The target is a bacterial DUF5655 domain-containing protein.

Target sequence: MFTVDSLIAGKDPVVQRIYDRLIDVLAGLGPIGQDAKKTSIHLTAGEGGTAFAGVHPRRAGILLNVRTSAPIESPRVRKLEQVSRSRFHNEILLNAPEEVDAELAGWLGEAYGLSKPAD

Starting binder sequence: DEEEELEYLKERLRRNPEAIKQMSEESLFYLVEEMPEEDQDKMEEAWDKYEEDGDEEALREFFRELKEYVRQ

Folding the sequences together gives this model.
């Protein structure tokens, strides 16, 4: 049984603060599903949507994956991977809640829009 | 969709096994989650040794097992 709480439990308190900030920022986009897997949290556009982002807790940070239709061109992206003809994974390491900023929110907003079901 | 992405990743690894070094953690665990549950636990343990302790041999074993899985 996997929950958001179980994935963050026992880690540095900053991990919860980063996660809370992420959810706060994303709340403005529309419905958000938080699907806790064995080792990560998949963030979806509403229930049953595809994931637009993945949260991988670390001891004192979060490795965030953002799924986009084009590479994010920023030094903040530590790893870029094409995962289909039309989608990319962009890995961004977050070490503090203030790193969840307007720039990141913009990228997450674009990812959210891509993940919504058509009509 | 997820199945389409999973097949894309597998095909890329079959053509070029060295591509595994460029895979995101998200993609690596898409593949791990397909493995039998007892194998998943071993893969997670190896990954944790690498991430927490810097155990490079554990990372090499993780990659080796995953490449072998994809070839089957």
């Amino acid at each position: 049984m996997f929950t958001v709480d179980s994935l963050i439990a026992g880690k540095d308190p900053v991990v919860q603060r980063i996660y809370d900030r992420l959810i706060d920022v994303l709340a403005g986009l529309g419905p958000i599903g938080q699907d806790a897997k064995k080792t990560s949290i998949h963030l979806t556009a509403g229930e049953g949507g595809t994931a637009f982002a993945g949260v991988h807790p670390r001891r004192a940070g979060i490795l965030l994956n953002v799924r986009t239709s084009a590479p994010i061109e920023s030094p903040r992206v530590r790893k870029l991977e094409q995962v289909s003809r039309s989608r990319f994974h962009n890995e961004i390491l977050l070490n503090a809640p203030e790193e969840v900023d307007a720039e990141l929110a913009g990228w997450l907003g674009e990812a959210y829009g891509l993940s919504k079901p058509a009509d | 969709d997820e199945e389409e992405e999973l097949e894309y990743l597998k095909e890329r690894l079959r053509r070029n096994p060295e591509a595994i070094k460029q895979m995101s953690e998200e993609s690596l665990f898409y593949l791990v989650e397909e493995m039998p549950e007892e194998d998943q636990d071993k893969m997670e343990e190896a990954w944790d040794k690498y991430e927490e302790d810097g155990d490079e041999e554990a990372l090499r074993e993780f990659f080796r097992e995953l490449k072998e899985y994809v070839r089957q």

Every structure and every effect on binding described here is a computer prediction, not a measurement.

## Round 1: position 26

Problem: After changing the binder's glutamate 26 to lysine, is it predicted to bind the target more or less avidly?

Solution: Far less avidly, it seems. Glu26, in helix 3, hydrogen-bonds to the target's His56 and rests against Asn65 and His89. With lysine, no reliable complex emerges, suggesting that this polar patch disfavors a positive charge. The parent sequence, meaning the best design so far, remains the starting binder.

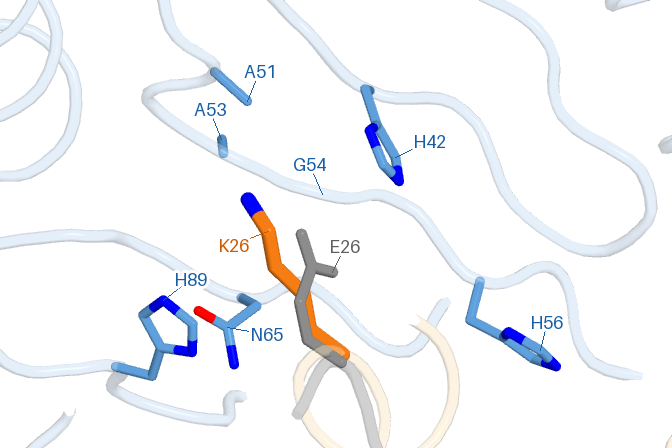
Glutamate 26 to lysine near the target's His56, Asn65 and His89, with the old side chain gray, the new one orange and target residues blue. Only one of the repeated predictions is pictured each time, with dashes for its possible hydrogen bonds; the text goes by what most predictions agree on, which may be fewer bonds.

## Round 2: position 44

Problem: What is the predicted binding consequence of changing glutamate 44 to aspartate?

Solution: Negligible. Glu44, in helix 4, forms a salt bridge with the target's Lys38 and lies against Thr39. The shorter aspartate loses Thr39 but keeps the bridge, so charge may matter more than reach here. The parent sequence stays.

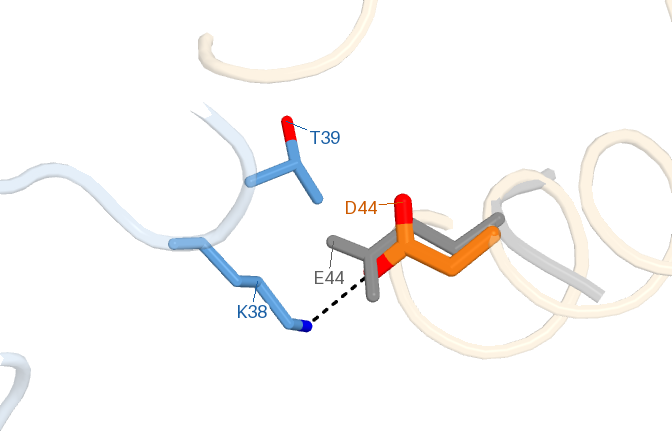
Glutamate 44 to aspartate beside the target's Lys38 and Thr39.

## Round 3: positions 8 and 9

Problem: Suppose tyrosine 8 were changed to arginine and leucine 9 to lysine. Would the modelled binding be poorer?

Solution: Yes, much poorer. In helix 1, Tyr8 covers the target's Gln82, Val83 and Ser84, while Leu9 also meets Val83. The variant finds no convincing placement and is dropped. Two positive charges probably suit the greasy valine badly, though neither change can be blamed individually.

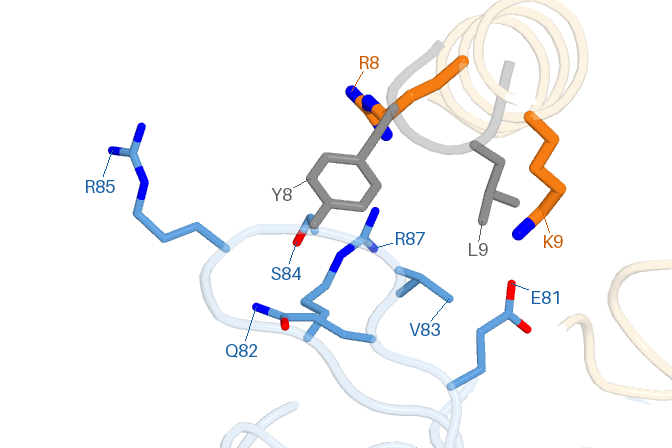
Tyrosine 8 to arginine and leucine 9 to lysine along the target's Glu81 to Arg85.

## Round 4: position 5

Problem: How does glutamate 5 to lysine look for predicted binding?

Solution: Very poor; it deteriorates sharply. Glu5, in helix 1, pairs with the target's Arg67 and touches Val83. Lysine likely turns that attraction into repulsion, and the binder's position becomes uncertain. The change is discarded.

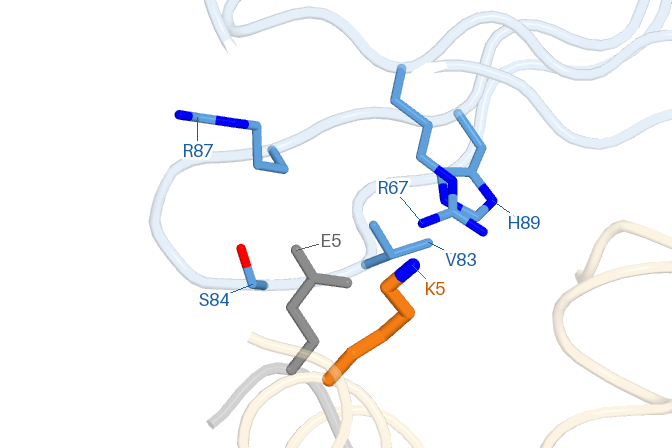
Glutamate 5 to lysine near the target's Arg67 and Val83.

## Round 5: position 12

Problem: After arginine 12 to lysine, is binding expected to be more or less avid?

Solution: Apparently neither. Arg12, in helix 1, makes a salt bridge with the target's Glu81 and a hydrogen bond to the Gln82 backbone. Lysine retains only the backbone bond, which suggests that the bridge adds little. The parent sequence keeps arginine.

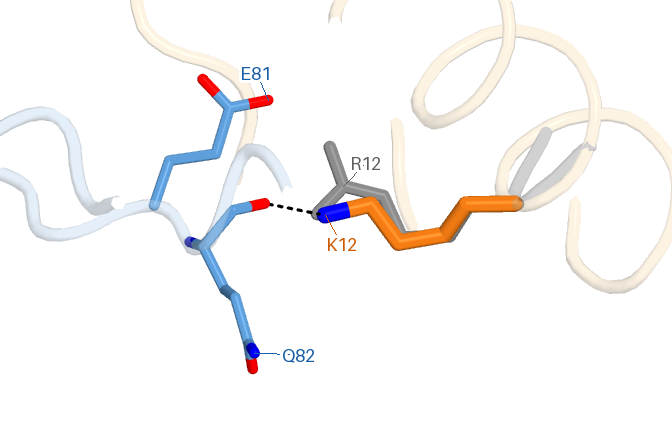
Arginine 12 to lysine beside the target's Glu81 and Gln82.

## Round 6: positions 5, 22 and 33

Problem: What verdict describes the predicted effect of glutamate 5 to leucine, glutamine 22 to arginine and glutamate 33 to arginine together?

Solution: Collapse. No dependable complex is modelled, and all three are discarded. Leucine cannot form Glu5's bridge to the target's Arg67. Gln22 in helix 2 and Glu33 in helix 3 only graze the target, but arginines there could be repelled by its Lys79 and Lys37. The causes cannot be separated.

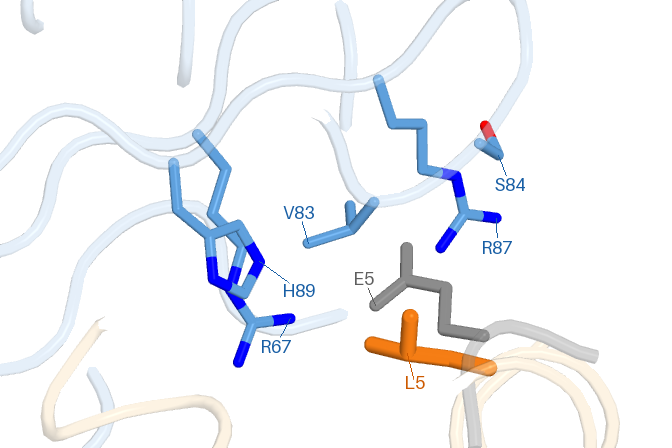
Glutamate 5 to leucine near the target's Arg67 and Val83.

## Round 7: position 9

Problem: Suppose leucine 9 were changed to glutamine. Would the design be predicted to become a poorer binder?

Solution: No, a better one. Leucine's contact with the target's Val83 gives way to a hydrogen bond from glutamine's neutral amide to Glu81. That bond may outweigh the lost packing, which also includes the binder's Tyr8 against Gln82 and Arg12 against Glu81. Gln9 enters the parent sequence.

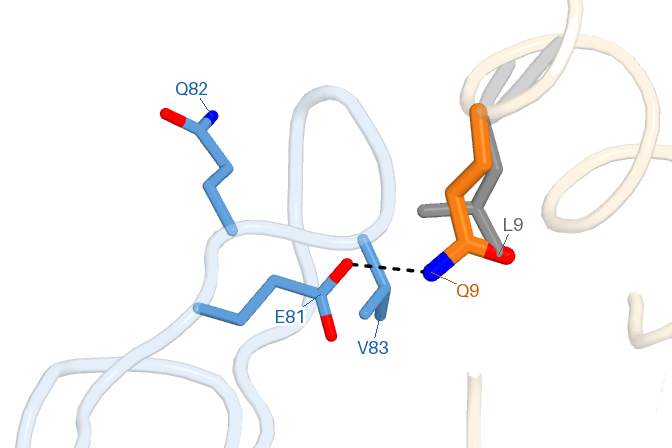
Leucine 9 to glutamine beside the target's Glu81, Gln82 and Val83.

## Round 8: position 22

Problem: How does glutamine 22 to glycine look for computed binding?

Solution: Unremarkable, with binding about the same. Either residue merely brushes the target's Lys79, Leu80 and Glu81, so the side chain seems dispensable. A new hydrogen bond from the binder's Glu2 to the target's Ala51 backbone brings no evident benefit. The parent sequence is unchanged.

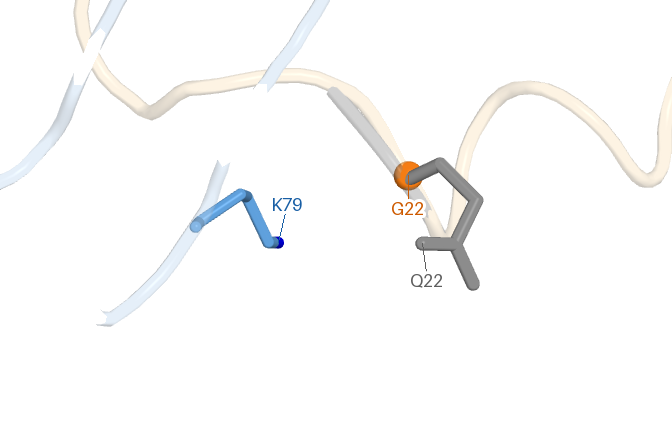
Glutamine 22 to glycine near the target's Lys79.

## Round 9: position 5

Problem: After glutamate 5 to isoleucine, does the modelled binder hold the target more or less avidly?

Solution: Less avidly, it seems. Isoleucine nestles against the target's Arg67 and Val83 but cannot form a salt bridge. The binder's Glu26 pairs with Arg67 instead, and its Glu4 reaches Ser84. In this parent sequence the exchange apparently falls short, so Glu5 stays.

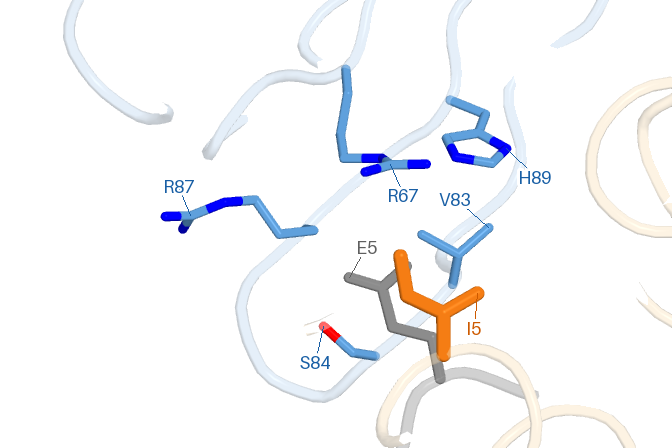
Glutamate 5 to isoleucine near the target's Arg67, Val83 and Ser84.

## Round 10: position 52

Problem: Describe the predicted binding consequence of glutamate 52 to phenylalanine.

Solution: Severe. The variant has no trustworthy bound arrangement and is set aside. Glu52, in helix 4, makes only glancing contact with the target's Arg59, which does not explain so large a loss. Its negative charge may help at a distance.

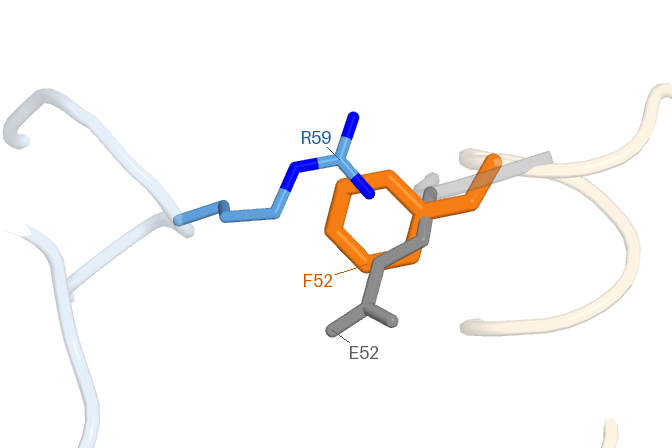
Glutamate 52 to phenylalanine near the target's Arg59.

## Round 11: positions 25 and 26

Problem: Suppose glutamate 25 were changed to glutamine and glutamate 26 to alanine. Would predicted binding be poorer?

Solution: Yes, poorer. At the start of helix 3, Gln25 preserves contacts with the target's His56, Leu63 and Glu91 but loses the salt bridge to Arg58. Ala26 keeps Asn65 while giving up His56 and His89. Removing two acids from this basic surface probably costs more than new packing elsewhere repays. Neither change is kept.

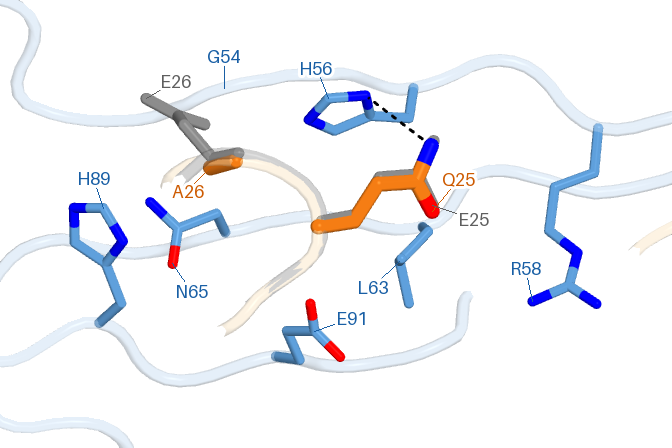
Glutamate 25 to glutamine and glutamate 26 to alanine near the target's His56, Arg58 and Asn65.

## Round 12: positions 26 and 40

Problem: How does glutamate 26 to lysine, together with glutamine 40 to leucine, look for modelled binding?

Solution: Very poor, with no credible complex. Gln40, in helix 4, scarcely reaches the target's Lys38. Lysine in place of Glu26, the partner of the target's His56, was enough to do this in round 1, and leucine offers no rescue. The parent sequence stands.

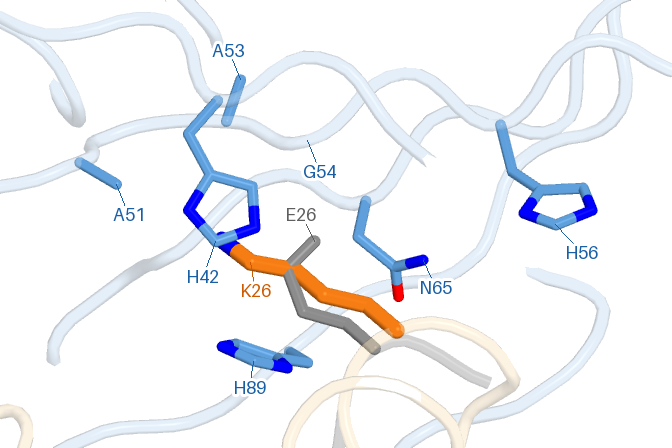
Glutamate 26 to lysine among the target's His42, His56, Asn65 and His89.

## Round 13: positions 25 and 40

Problem: After glutamate 25 to tyrosine and glutamine 40 to valine, is predicted binding more or less avid?

Solution: Less avid, it seems. Tyr25 still lies against the target's His56 and Leu63 and gains a hydrogen bond to Thr39, but loses the His56 bond and the Arg58 bridge. The binder's Glu26 switches its bond from His56 to His42, and Val40 makes no lasting contact. As in round 11, the missing acid is a plausible but unisolated cause. Both changes are dropped.

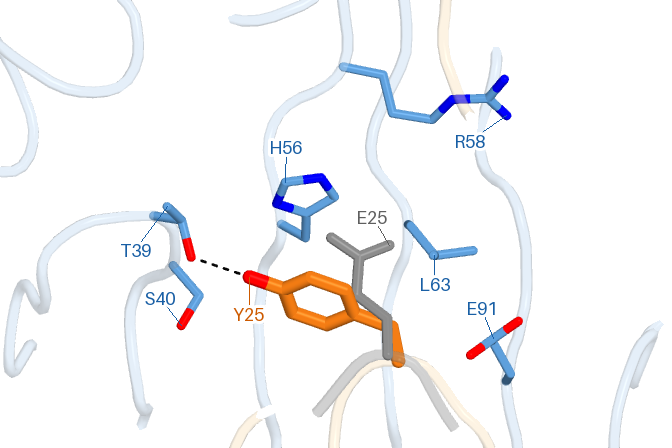
Glutamate 25 to tyrosine near the target's Thr39, His56, Arg58 and Leu63.

## Round 14: positions 8, 22 and 24

Problem: What is predicted for binding with tyrosine 8 to phenylalanine, glutamine 22 to glycine and serine 24 to threonine?

Solution: Improvement. Phe8 covers the target's Val83 and Ser84 as tyrosine did, and Gly22 remains peripheral. Thr24, in the loop before helix 3, keeps serine's hydrogen bonds to Glu81 and His89 and adds packing against Lys79 and His89. Its extra methyl may improve the fit, but the credit cannot be assigned. All three join the parent sequence.

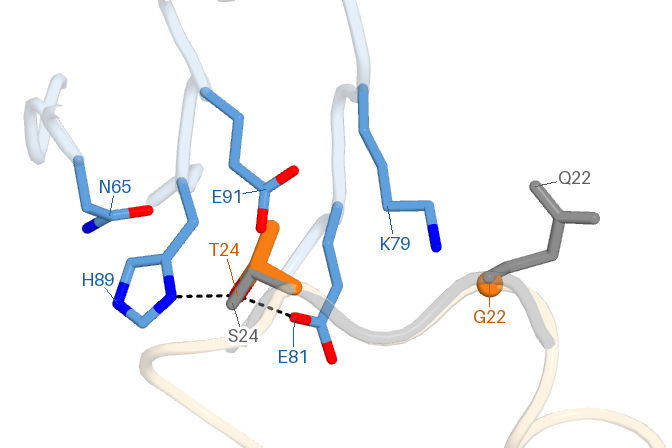
Serine 24 to threonine and glutamine 22 to glycine near the target's Lys79, Glu81, His89 and Glu91.

## Round 15: position 51

Problem: Suppose glutamate 51 were changed to valine. Would the expected binding be poorer?

Solution: No, better. In helix 4, valine gives up the salt bridge to the target's Arg58 but still leans on that residue. The binder's Glu52 now meets Arg58 and bonds to the Arg59 backbone, while its Asp53 forms a bridge with Arg59. These neighbors appear to more than repay the loss, and Val51 is carried forward.

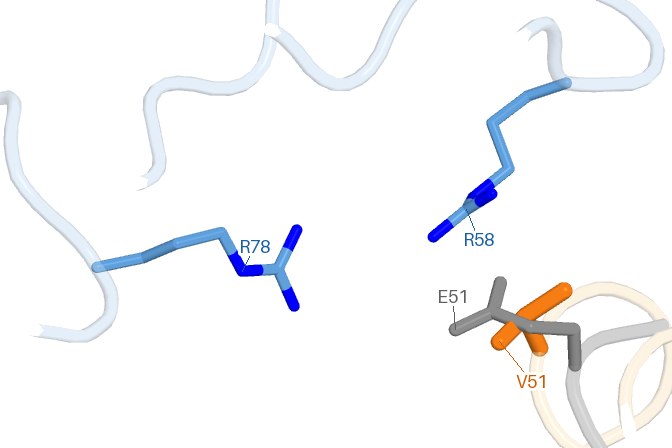
Glutamate 51 to valine near the target's Arg58 and Arg78.

## Round 16: position 30

Problem: How does tyrosine 30 to methionine look for predicted binding?

Solution: Unremarkable; it hardly moves. Tyr30, in helix 3, rests on the target's His42, whereas methionine finds no stable partner. The binder's Glu26 gains contacts with His42 and His56, perhaps compensating. The parent sequence retains tyrosine.

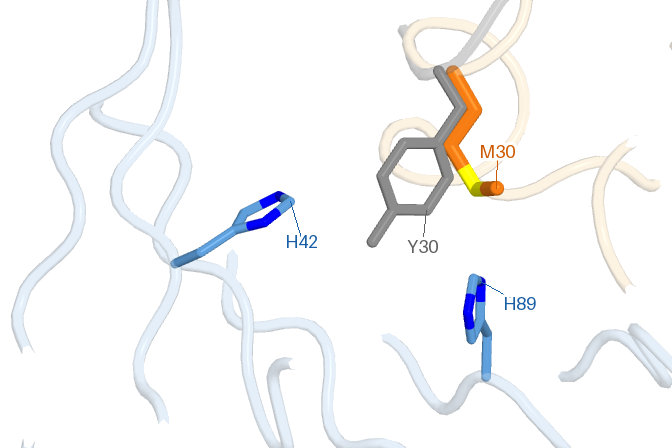
Tyrosine 30 to methionine near the target's His42 and His89.

## Round 17: positions 5 and 23

Problem: After glutamate 5 to isoleucine and methionine 23 to glutamine, is modelled binding more or less avid?

Solution: More avid, it seems, and both changes are kept. As in round 9, Ile5 sits against the target's Arg67 and Val83 while the binder's Glu26 takes over the salt bridge. The loop residue Gln23 keeps methionine's backbone bond to Lys79 and contact with Glu81. These contacts do not explain why the outcome differs from round 9; Gln23 or the intervening changes may be responsible.

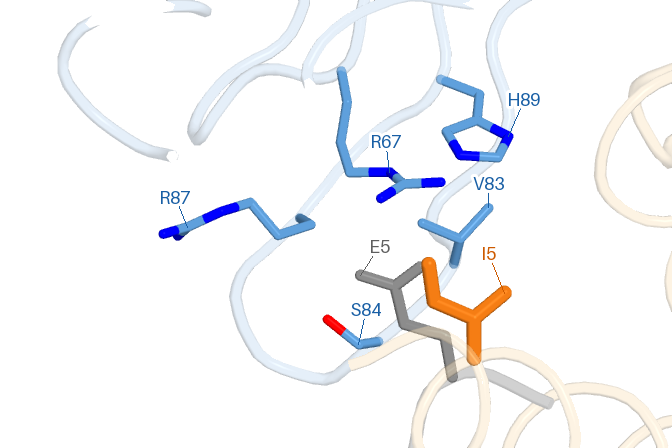
Glutamate 5 to isoleucine beside the target's Arg67, Val83 and Ser84.

## The resulting design

The best design comes from round 17 and carries Ile5, Phe8, Gln9, Gly22, Gln23, Thr24 and Val51. It is predicted to bind far better than the starting binder.

Final sequence: DEEEILEFQKERLRRNPEAIKGQTEESLFYLVEEMPEEDQDKMEEAWDKYVEDGDEEALREFFRELKEYVRQ

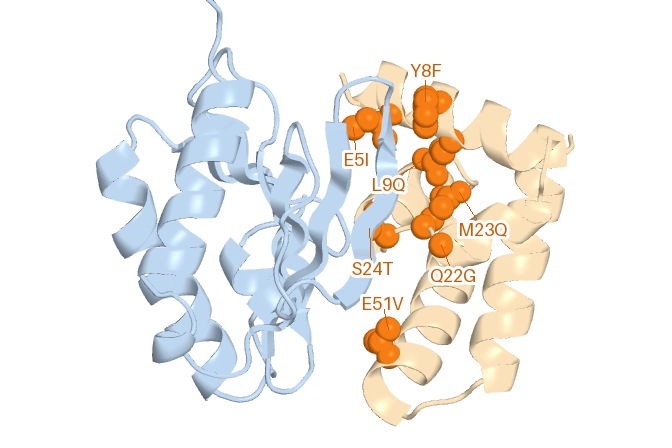
The final complex, with the target pale blue, the binder pale orange and side chains that differ from the start as orange spheres.

## What the target wants

The predictions favor an acidic core, with the binder's Glu25 facing the target's His56 and Arg58, and Glu26 facing His56, Asn65 and Arg67. Just before these, the binder's loop backbone bonds to Lys79 and Glu81, and a small hydroxyl side chain at 24 engages Glu81 and His89.

In helix 1, they favor an aromatic ring at 8 over the target's Val83 and Ser84, and accept arginine or lysine at 12. Glutamine beats leucine at 9, although its bond to Glu81 is not evident in the final complex. Position 5 takes glutamate or, in the right context, isoleucine. Helix 4 does well with an acid at 44 for the target's Lys38, and valine at 51 followed by acids near Arg58 and Arg59.

The predictions argue against lysine at 5 or 26, paired positive charges at 8 and 9, phenylalanine at 52, and combinations that remove the acid at 25.